User: The target is an RNA-binding protein from Eubacteriales.

Target sequence: MASVQPYEIVLSLAGHDKGNLFCVIGAEGDFLLLADGKERKLDAPKRKRMKHVRGVGTSAHPAIARLQRGEPVTDRALRQALAAFRVSDPDRRRQSSCRKKI

Starting nanobody, numbered sequentially: QVQLVESGGGLVQAGGSLRLSCAASGFTDSILLSAWYRQAPGKEREWVAAIFIEFSVTRYADSVKGRFTISRDNAKNTVYLQMNSLKPEDTAVYYCNVNAINRGGRLRDYWGQGTQVTVSA

Predicted complex (target, then binder):
Amino acid sequence: MASVQPYEIVLSLAGHDKGNLFCVIGAEGDFLLLADGKERKLDAPKRKRMKHVRGVGTSAHPAIARLQRGEPVTDRALRQALAAFRVSDPDRRRQSSCRKKI
Amino acid sequence: QVQLVESGGGLVQAGGSLRLSCAASGFTDSILLSAWYRQAPGKEREWVAAIFIEFSVTRYADSVKGRFTISRDNAKNTVYLQMNSLKPEDTAVYYCNVNAINRGGRLRDYWGQGTQVTVSA
């Protein structure tokens, strides 16, 4: 709980989005405000209770660095940052099941 | 009616200090963060510092780390920027920024009018 920081990457632990990654863009009481740049855009984040997420690391991607500096970031750039974060941990690639489609 | 009113700017010698204030009023939305930006003549606006309200976390641009301190007085809904060891390159118009979320779940940015800070050699 106290370890989650602004613009950290979190994993959803519960709900229909369980297993999805998000960037923390704010907090409001016991809720985090989360965006992924596709289902939950930067200007309309998802509210999720802190206990339903887990911090999974910080990203060095330039888009995250821009967010931390208060610079404008597009939803596309955020999607790219999250995609890069997933690839940095091969065991977390959802697209691993993609080989089964062939 | 939402208003951000900056104050505390002025002329100061290099090595001096100033304290900027940003008083927020009329907000019905939840304030998520408050920040300071600055814009020097002929340059793009740059971020200086931020305070994330619910996290109690402060962040600073590298150029001001160790010299500037952002803080907030919750009772007065006012954000401060204490600027120490000022340098001529700190000369700029300083803007207060508030990022808030409305009941419809939309983020909004609010900006003050700016206050001039001039640091002479």

Reply: All structures and outcomes here are computed predictions, and none has been tested by experiment.

User: What happens when the nanobody takes Glu54Lys in CDR2 and Gly105Tyr in CDR3?

Reply: The pair is predicted to be very harmful. In the starting design, Glu54 rests against the target's Ala27 and Glu28, while Gly105 skims its Asp43–Pro45 loop. The variant has no reliable pose, so its contacts are unknown. Either a charge reversal or a bulky ring replacing glycine could be responsible, and the start remains the parent sequence.

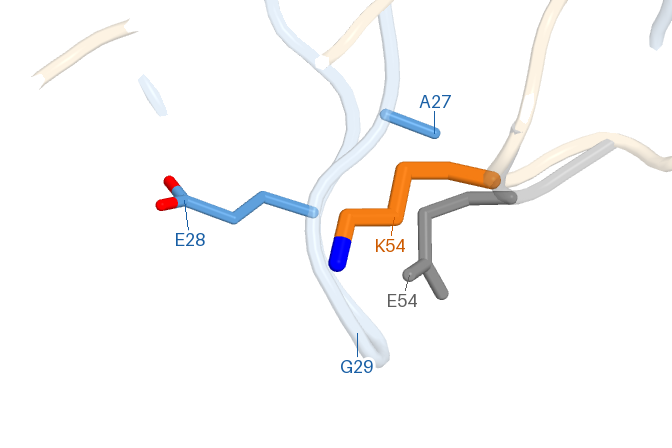
Glu54Lys is overlaid on the parent's pose near target Ala27, Glu28 and Gly29, with the old side chain gray, the new one orange and target residues blue. Only one of the repeated predictions is pictured each time, with dashes for its possible hydrogen bonds; the text counts only contacts that most of the models share.

User: What about Phe55Leu in CDR2 with Leu107Pro in CDR3?

Reply: This step is predicted to weaken binding greatly, and neither replacement is kept. Phe55 covers a mostly nonpolar target patch made of Gln5, Pro6, Val24, Gly26, Ala27 and Leu32. Leu107 lies against the target's Asp43 and Pro45 and shares a backbone hydrogen bond with Asp43. Proline lacks an amide hydrogen and restricts the backbone, which might disrupt that bond, but the variant's placement is too uncertain to tell.

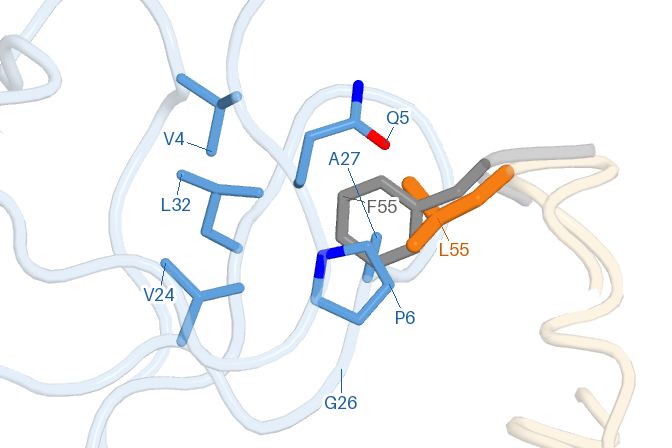
Phe55Leu is overlaid on the parent's pose, with target Pro6, Val24, Ala27 and Leu32 nearby.

User: How does Glu54Gly fare?

Reply: It is predicted to be helpful, and it joins the parent sequence. Glu54 leaned on the target's Ala27 and Glu28, whereas glycine only grazes Ala27. Elsewhere, the nanobody's Leu32 gains contact with target Glu28, and its Arg59 with target Pro6. Removing an acid from beside another acid may relieve repulsion, and glycine's flexibility may help the loop settle.

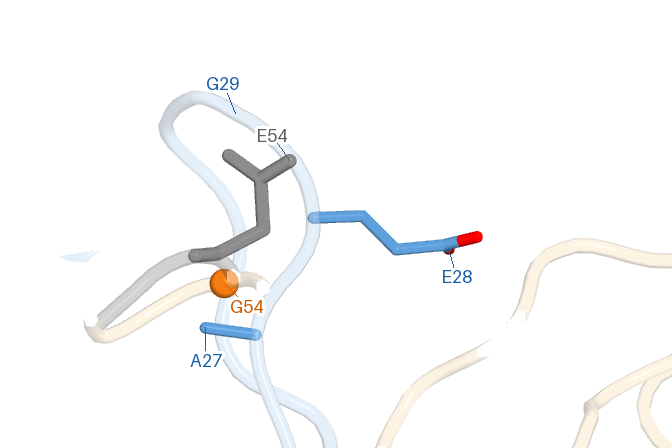
Glu54Gly is shown beside target Ala27, Glu28 and Gly29.

User: Suppose the nanobody gets Leu33Glu in CDR1 and Val57Thr in CDR2.

Reply: A large loss of binding is predicted, so both are dropped. Nanobody residue 33 hardly reaches the target's Tyr7 as either leucine or glutamate. Val57 brushes target Gln5, and threonine instead sits against Pro6. These small shifts do not account for the loss. Both replacements make a nonpolar position more polar, but this step cannot separate their effects.

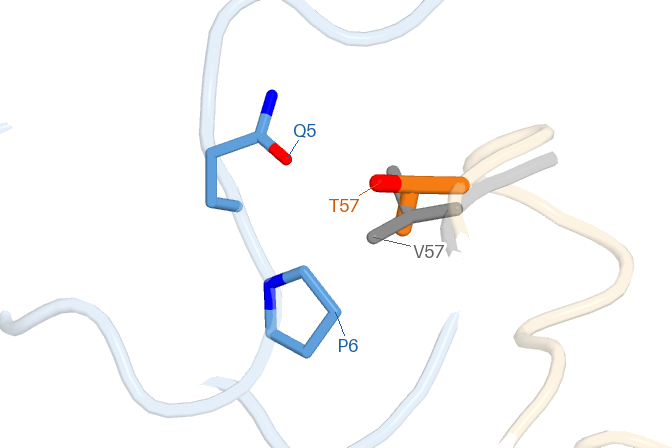
Val57Thr appears with target Gln5 and Pro6.

User: What does Phe55Leu do by itself?

Reply: Alone, it is predicted to be very harmful, and the parent keeps Phe55. The ring now touches the target's Val4 as well as the patch around Pro6, Val24 and Ala27. With leucine, no dependable binding arrangement emerges. Leucine is also hydrophobic but covers less area, which may leave too little grip in this sequence background.

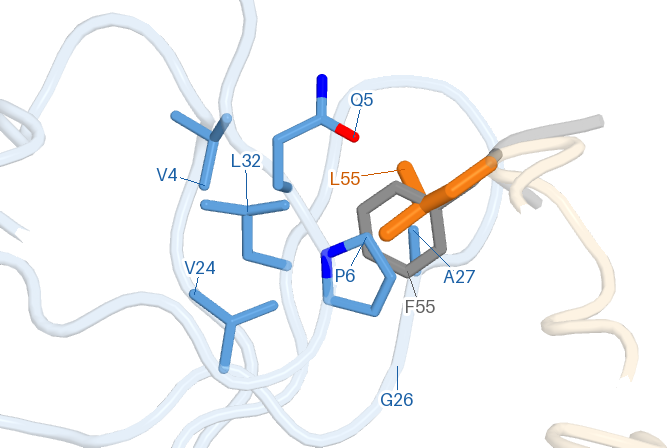
Phe55Leu is shown among target Val4, Pro6, Val24, Ala27 and Leu32.

User: And if Phe55Leu is paired with Phe52Met, also in CDR2?

Reply: Binding is predicted to be much weaker than the parent's. Phe52 lies on the target's Pro6 and Tyr7, next to the patch under Phe55. With both rings gone, the pose is uncertain, and the pair is set aside. Phe55Leu already does comparable damage alone, so this says little about methionine.

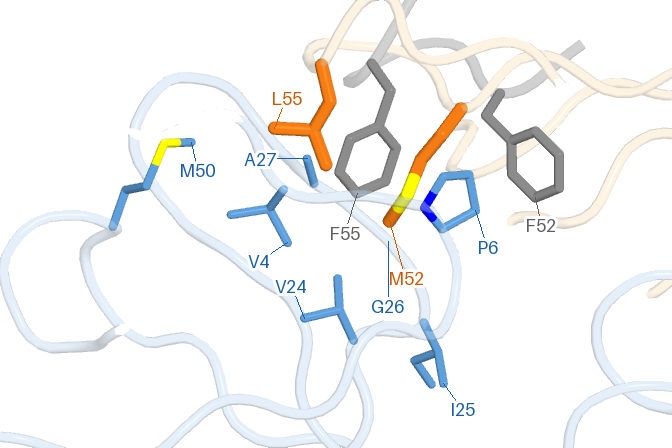
Phe55Leu and Phe52Met are drawn near target Pro6, Val24, Ile25 and Ala27.

User: What is the effect of Val57Thr alone?

Reply: It is predicted to weaken binding sharply, so valine stays. Valine makes only glancing contact with the target's Gln5, while threonine hydrogen-bonds to Gln5 and rests on Pro6. The contacts look richer and leave the result unexplained, although the cost of partly burying a hydroxyl is one possibility. This replacement could account for the earlier loss with Leu33Glu, whose own effect remains unknown.

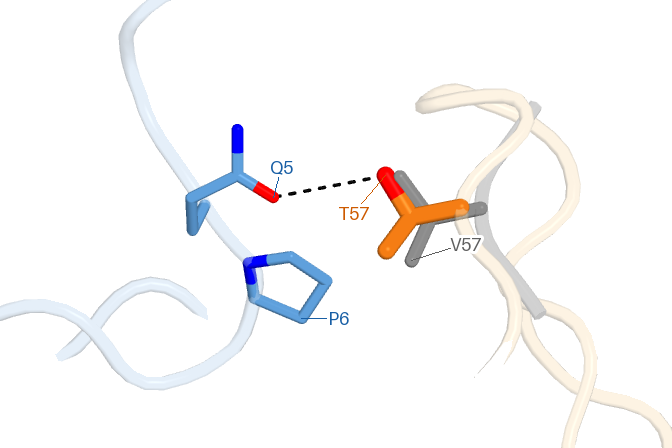
Val57Thr is shown next to target Gln5 and Pro6.

User: How about Phe52Met with nothing else changed?

Reply: The prediction is that it is very harmful, and it is not carried forward. Phenylalanine presents a flat, rigid face to the target's Pro6 and Tyr7, and aromatic rings commonly pair well with both proline and tyrosine. The methionine variant cannot be placed with confidence, suggesting that a flexible nonpolar chain is a poor substitute here.

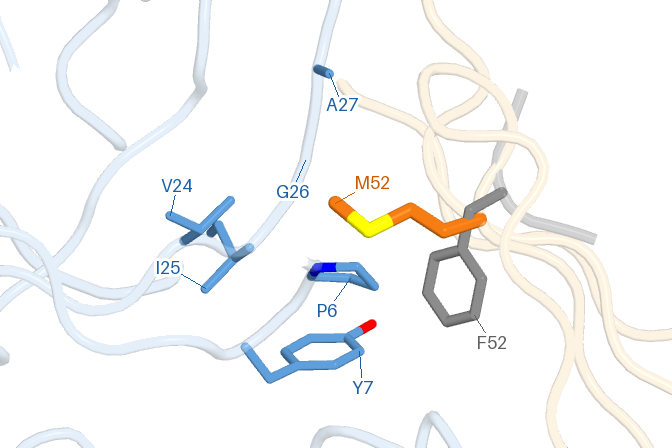
Phe52Met appears near target Pro6, Tyr7 and the Val24–Ala27 stretch.

User: What does Phe52Leu do at the same position?

Reply: Leucine is also predicted to weaken binding severely, so Phe52 remains. The ring's contacts with target Pro6 and Tyr7 give way to an unresolved pose. With both a branched and an unbranched hydrophobic side chain faring poorly, the likely lesson is that this spot needs the ring's size or shape.

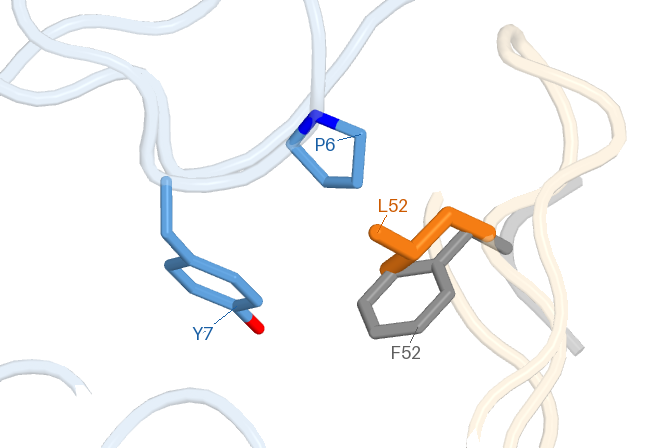
Phe52Leu is shown with target Pro6 and Tyr7.

User: In CDR3, what comes of Arg106Lys together with Leu107Tyr?

Reply: Together they are predicted to be very harmful, and the parent is unchanged. Arg106 forms a salt bridge with the target's Asp43, while Leu107 bonds to that residue's backbone and nestles against Pro45. The variant yields no trustworthy pose. Lysine keeps the charge but loses arginine's forked hydrogen-bonding group, and tyrosine may be too large, so either could contribute.

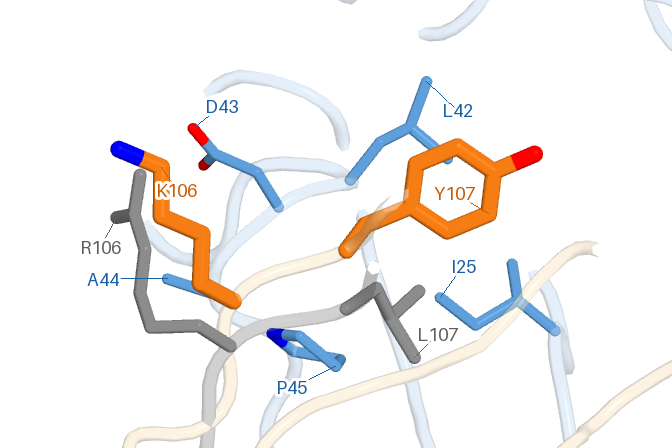
Leu107Tyr and Arg106Lys are drawn beside target Ile25 and the Leu42–Pro45 loop.

User: What about Phe55Arg and Arg59Leu, both in CDR2?

Reply: This combination is predicted to weaken binding considerably and is discarded. In the parent, Phe55 covers the nonpolar target patch, and Arg59 both touches target Pro6 and hydrogen-bonds to its backbone. No convincing pose is found afterward. The step puts a charge at a hydrophobic site and removes a hydrogen-bonding side chain, and their shares of the loss cannot be distinguished.

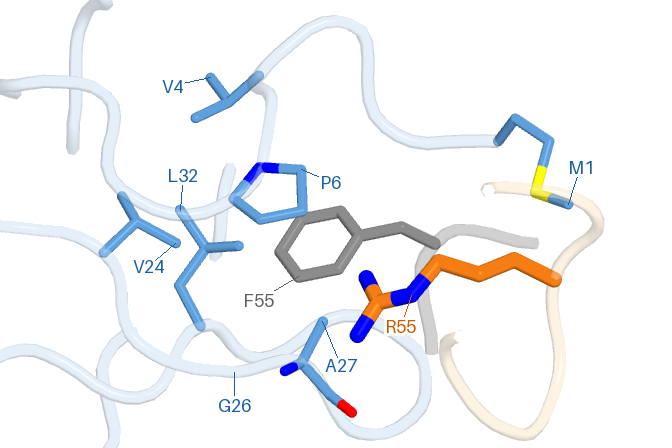
Phe55Arg is overlaid on the parent's pose near target Val4, Pro6, Val24 and Leu32.

User: How does the design respond to Phe52Ala with Phe55Ile?

Reply: The predicted effect is strongly harmful, so both phenylalanines stay. Their rings flank the target's Pro6, with Phe52 extending to Tyr7 and Phe55 toward Val24 and Ala27. The variant's position on the target is unclear. Alanine removes most of one side chain and isoleucine shrinks the other, plausibly giving up too much nonpolar surface.

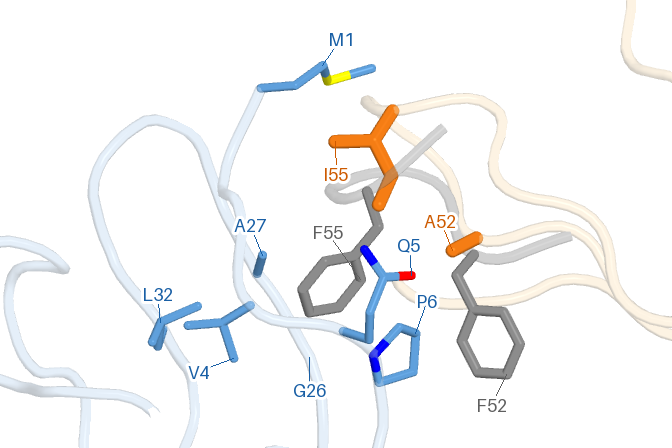
Phe55Ile and Phe52Ala are overlaid on the parent's pose around target Val4, Pro6, Ala27 and Leu32.

User: And Phe55Gly combined with Gly105Leu?

Reply: Much weaker binding is predicted, and neither is adopted. Phe55 spans the target patch from Val4 to Leu32, while Gly105 passes lightly over the target's Asp43–Pro45 loop. The variant has no well-defined pose. Glycine offers no side chain to cover the patch, and leucine might crowd the loop, though neither effect is isolated.

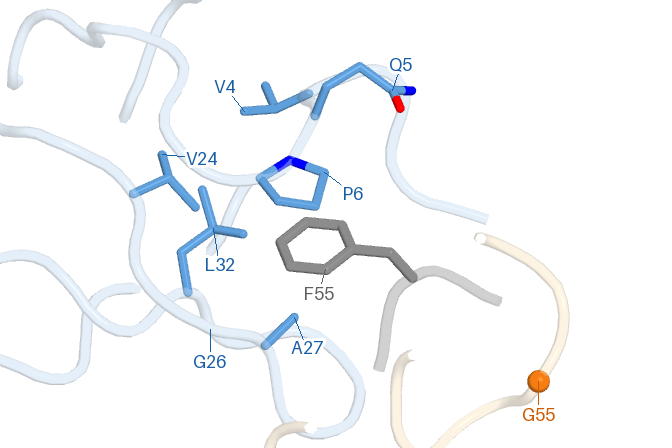
Phe55Gly is overlaid on the parent's pose near target Val4, Pro6, Val24 and Leu32.

User: What happens with the nanobody replacements Leu33Gln and Arg106His?

Reply: They are predicted to be harmful, though less drastically, and the parent stands. Gln33 forms a hydrogen bond with target Tyr7, which leucine scarcely reached. However, His106 only brushes target Asp43 and Ala44, so the salt bridge disappears, and the nanobody's Leu107 loses contact with target Pro45. Histidine is shorter than arginine and usually uncharged, making the loosened CDR3 a plausible cause, but glutamine may contribute too.

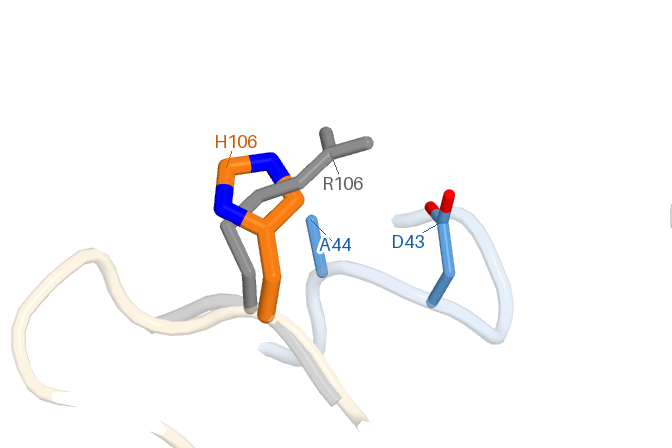
Arg106His is shown beside target Asp43 and Ala44.

User: What does Phe55Leu do alongside Asn99Arg in CDR3?

Reply: This pair is predicted to strengthen binding, and both enter the parent sequence. Leu55 retains the ring's contacts with target Val4, Pro6, Gly26 and Ala27, but gives up Gln5, Val24 and Leu32. Asn99 had no consistent target contact, and Arg99 just reaches target Tyr7. The nanobody's Trp47 gains contact with target Gly70, while its Arg59 switches its hydrogen bond from the backbone of target Pro6 to Gln5.

Since Phe55Leu alone is very harmful in the same parent, Asn99Arg evidently makes the difference in this combination. Its faint contact does not explain why, and it is untested with Phe55.

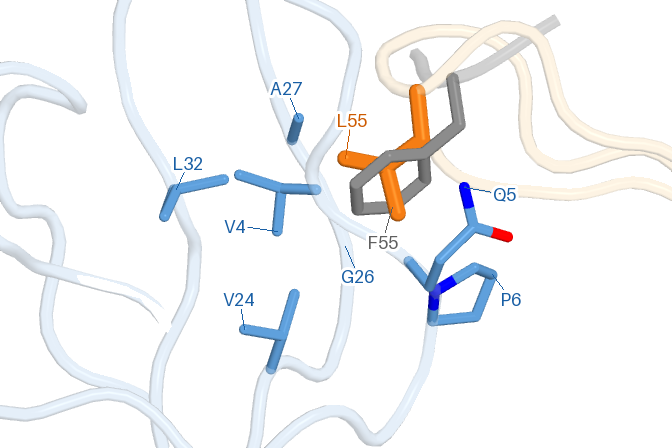
Phe55Leu is drawn among target Val4, Pro6, Gly26 and Ala27.

User: How do Asp29Met in CDR1 and Leu107Ile in CDR3 turn out?

Reply: They are predicted to be helpful, and both are kept. Nanobody residue 29 makes no lasting target contact before or after. Ile107 preserves leucine's backbone hydrogen bond with target Asp43 and its contacts with Asp43 and Pro45, so the contacts do not reveal the source of the gain. Isoleucine may favor an extended backbone, or removing the aspartate may act indirectly.

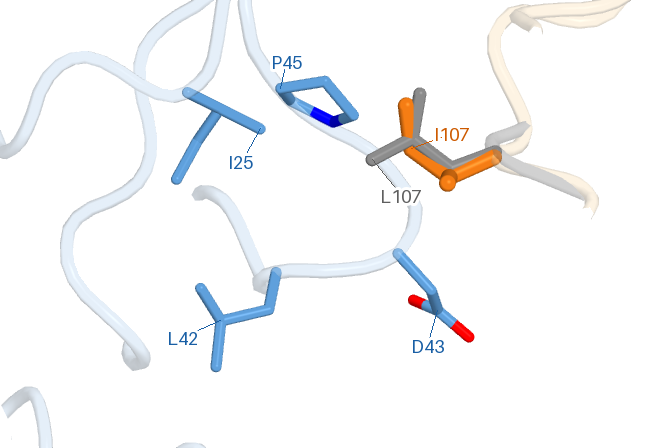
Leu107Ile appears with target Ile25, Leu42, Asp43 and Pro45.

User: Which design is best overall, and what does this target want from a binder?

Reply: The best carries Asp29Met, Glu54Gly, Phe55Leu, Asn99Arg and Leu107Ile. It is predicted to bind far better than the start, with a confidently modelled interface.

Final sequence: QVQLVESGGGLVQAGGSLRLSCAASGFTMSILLSAWYRQAPGKEREWVAAIFIGLSVTRYADSVKGRFTISRDNAKNTVYLQMNSLKPEDTAVYYCNVRAINRGGRIRDYWGQGTQVTVSA

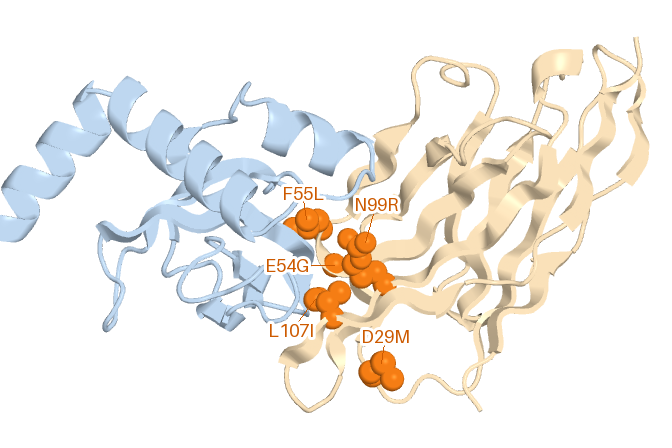
The final complex shows the target in pale blue and the nanobody in pale orange, with side chains that differ from the start as orange spheres.

The predictions favor hydrophobic coverage around the target's Pro6. In the nanobody, that means Phe52 against Pro6 and Tyr7, valine at 57, and a sizeable nonpolar residue at 55 over Val4, Val24, Gly26 and Ala27. Phenylalanine serves there, while leucine is favored only in company with Arg99. Arg59 adds a hydrogen bond to target Gln5, and glycine is preferred to glutamate at 54, near target Glu28.

At the target's Asp43–Pro45 loop, the favored arrangement is a salt bridge from Arg106 and a branched aliphatic residue at 107 that keeps the backbone hydrogen bond. Other modelled contacts are present but never directly varied: nanobody Ser30 with target Glu28, Leu32 with target Glu28 and Leu33, Ile101 with target Leu33 and Pro45, and framework Tyr37 and Trp47 with target Gly70 and Arg69, respectively.

The predictions argue most directly against methionine or leucine at 52, threonine at 57, and leucine at 55 without Arg99. Bulky residues at 105, substitutes for Arg106, polar residues at 33, and proline or tyrosine at 107 also call for caution, though they appear only in paired replacements.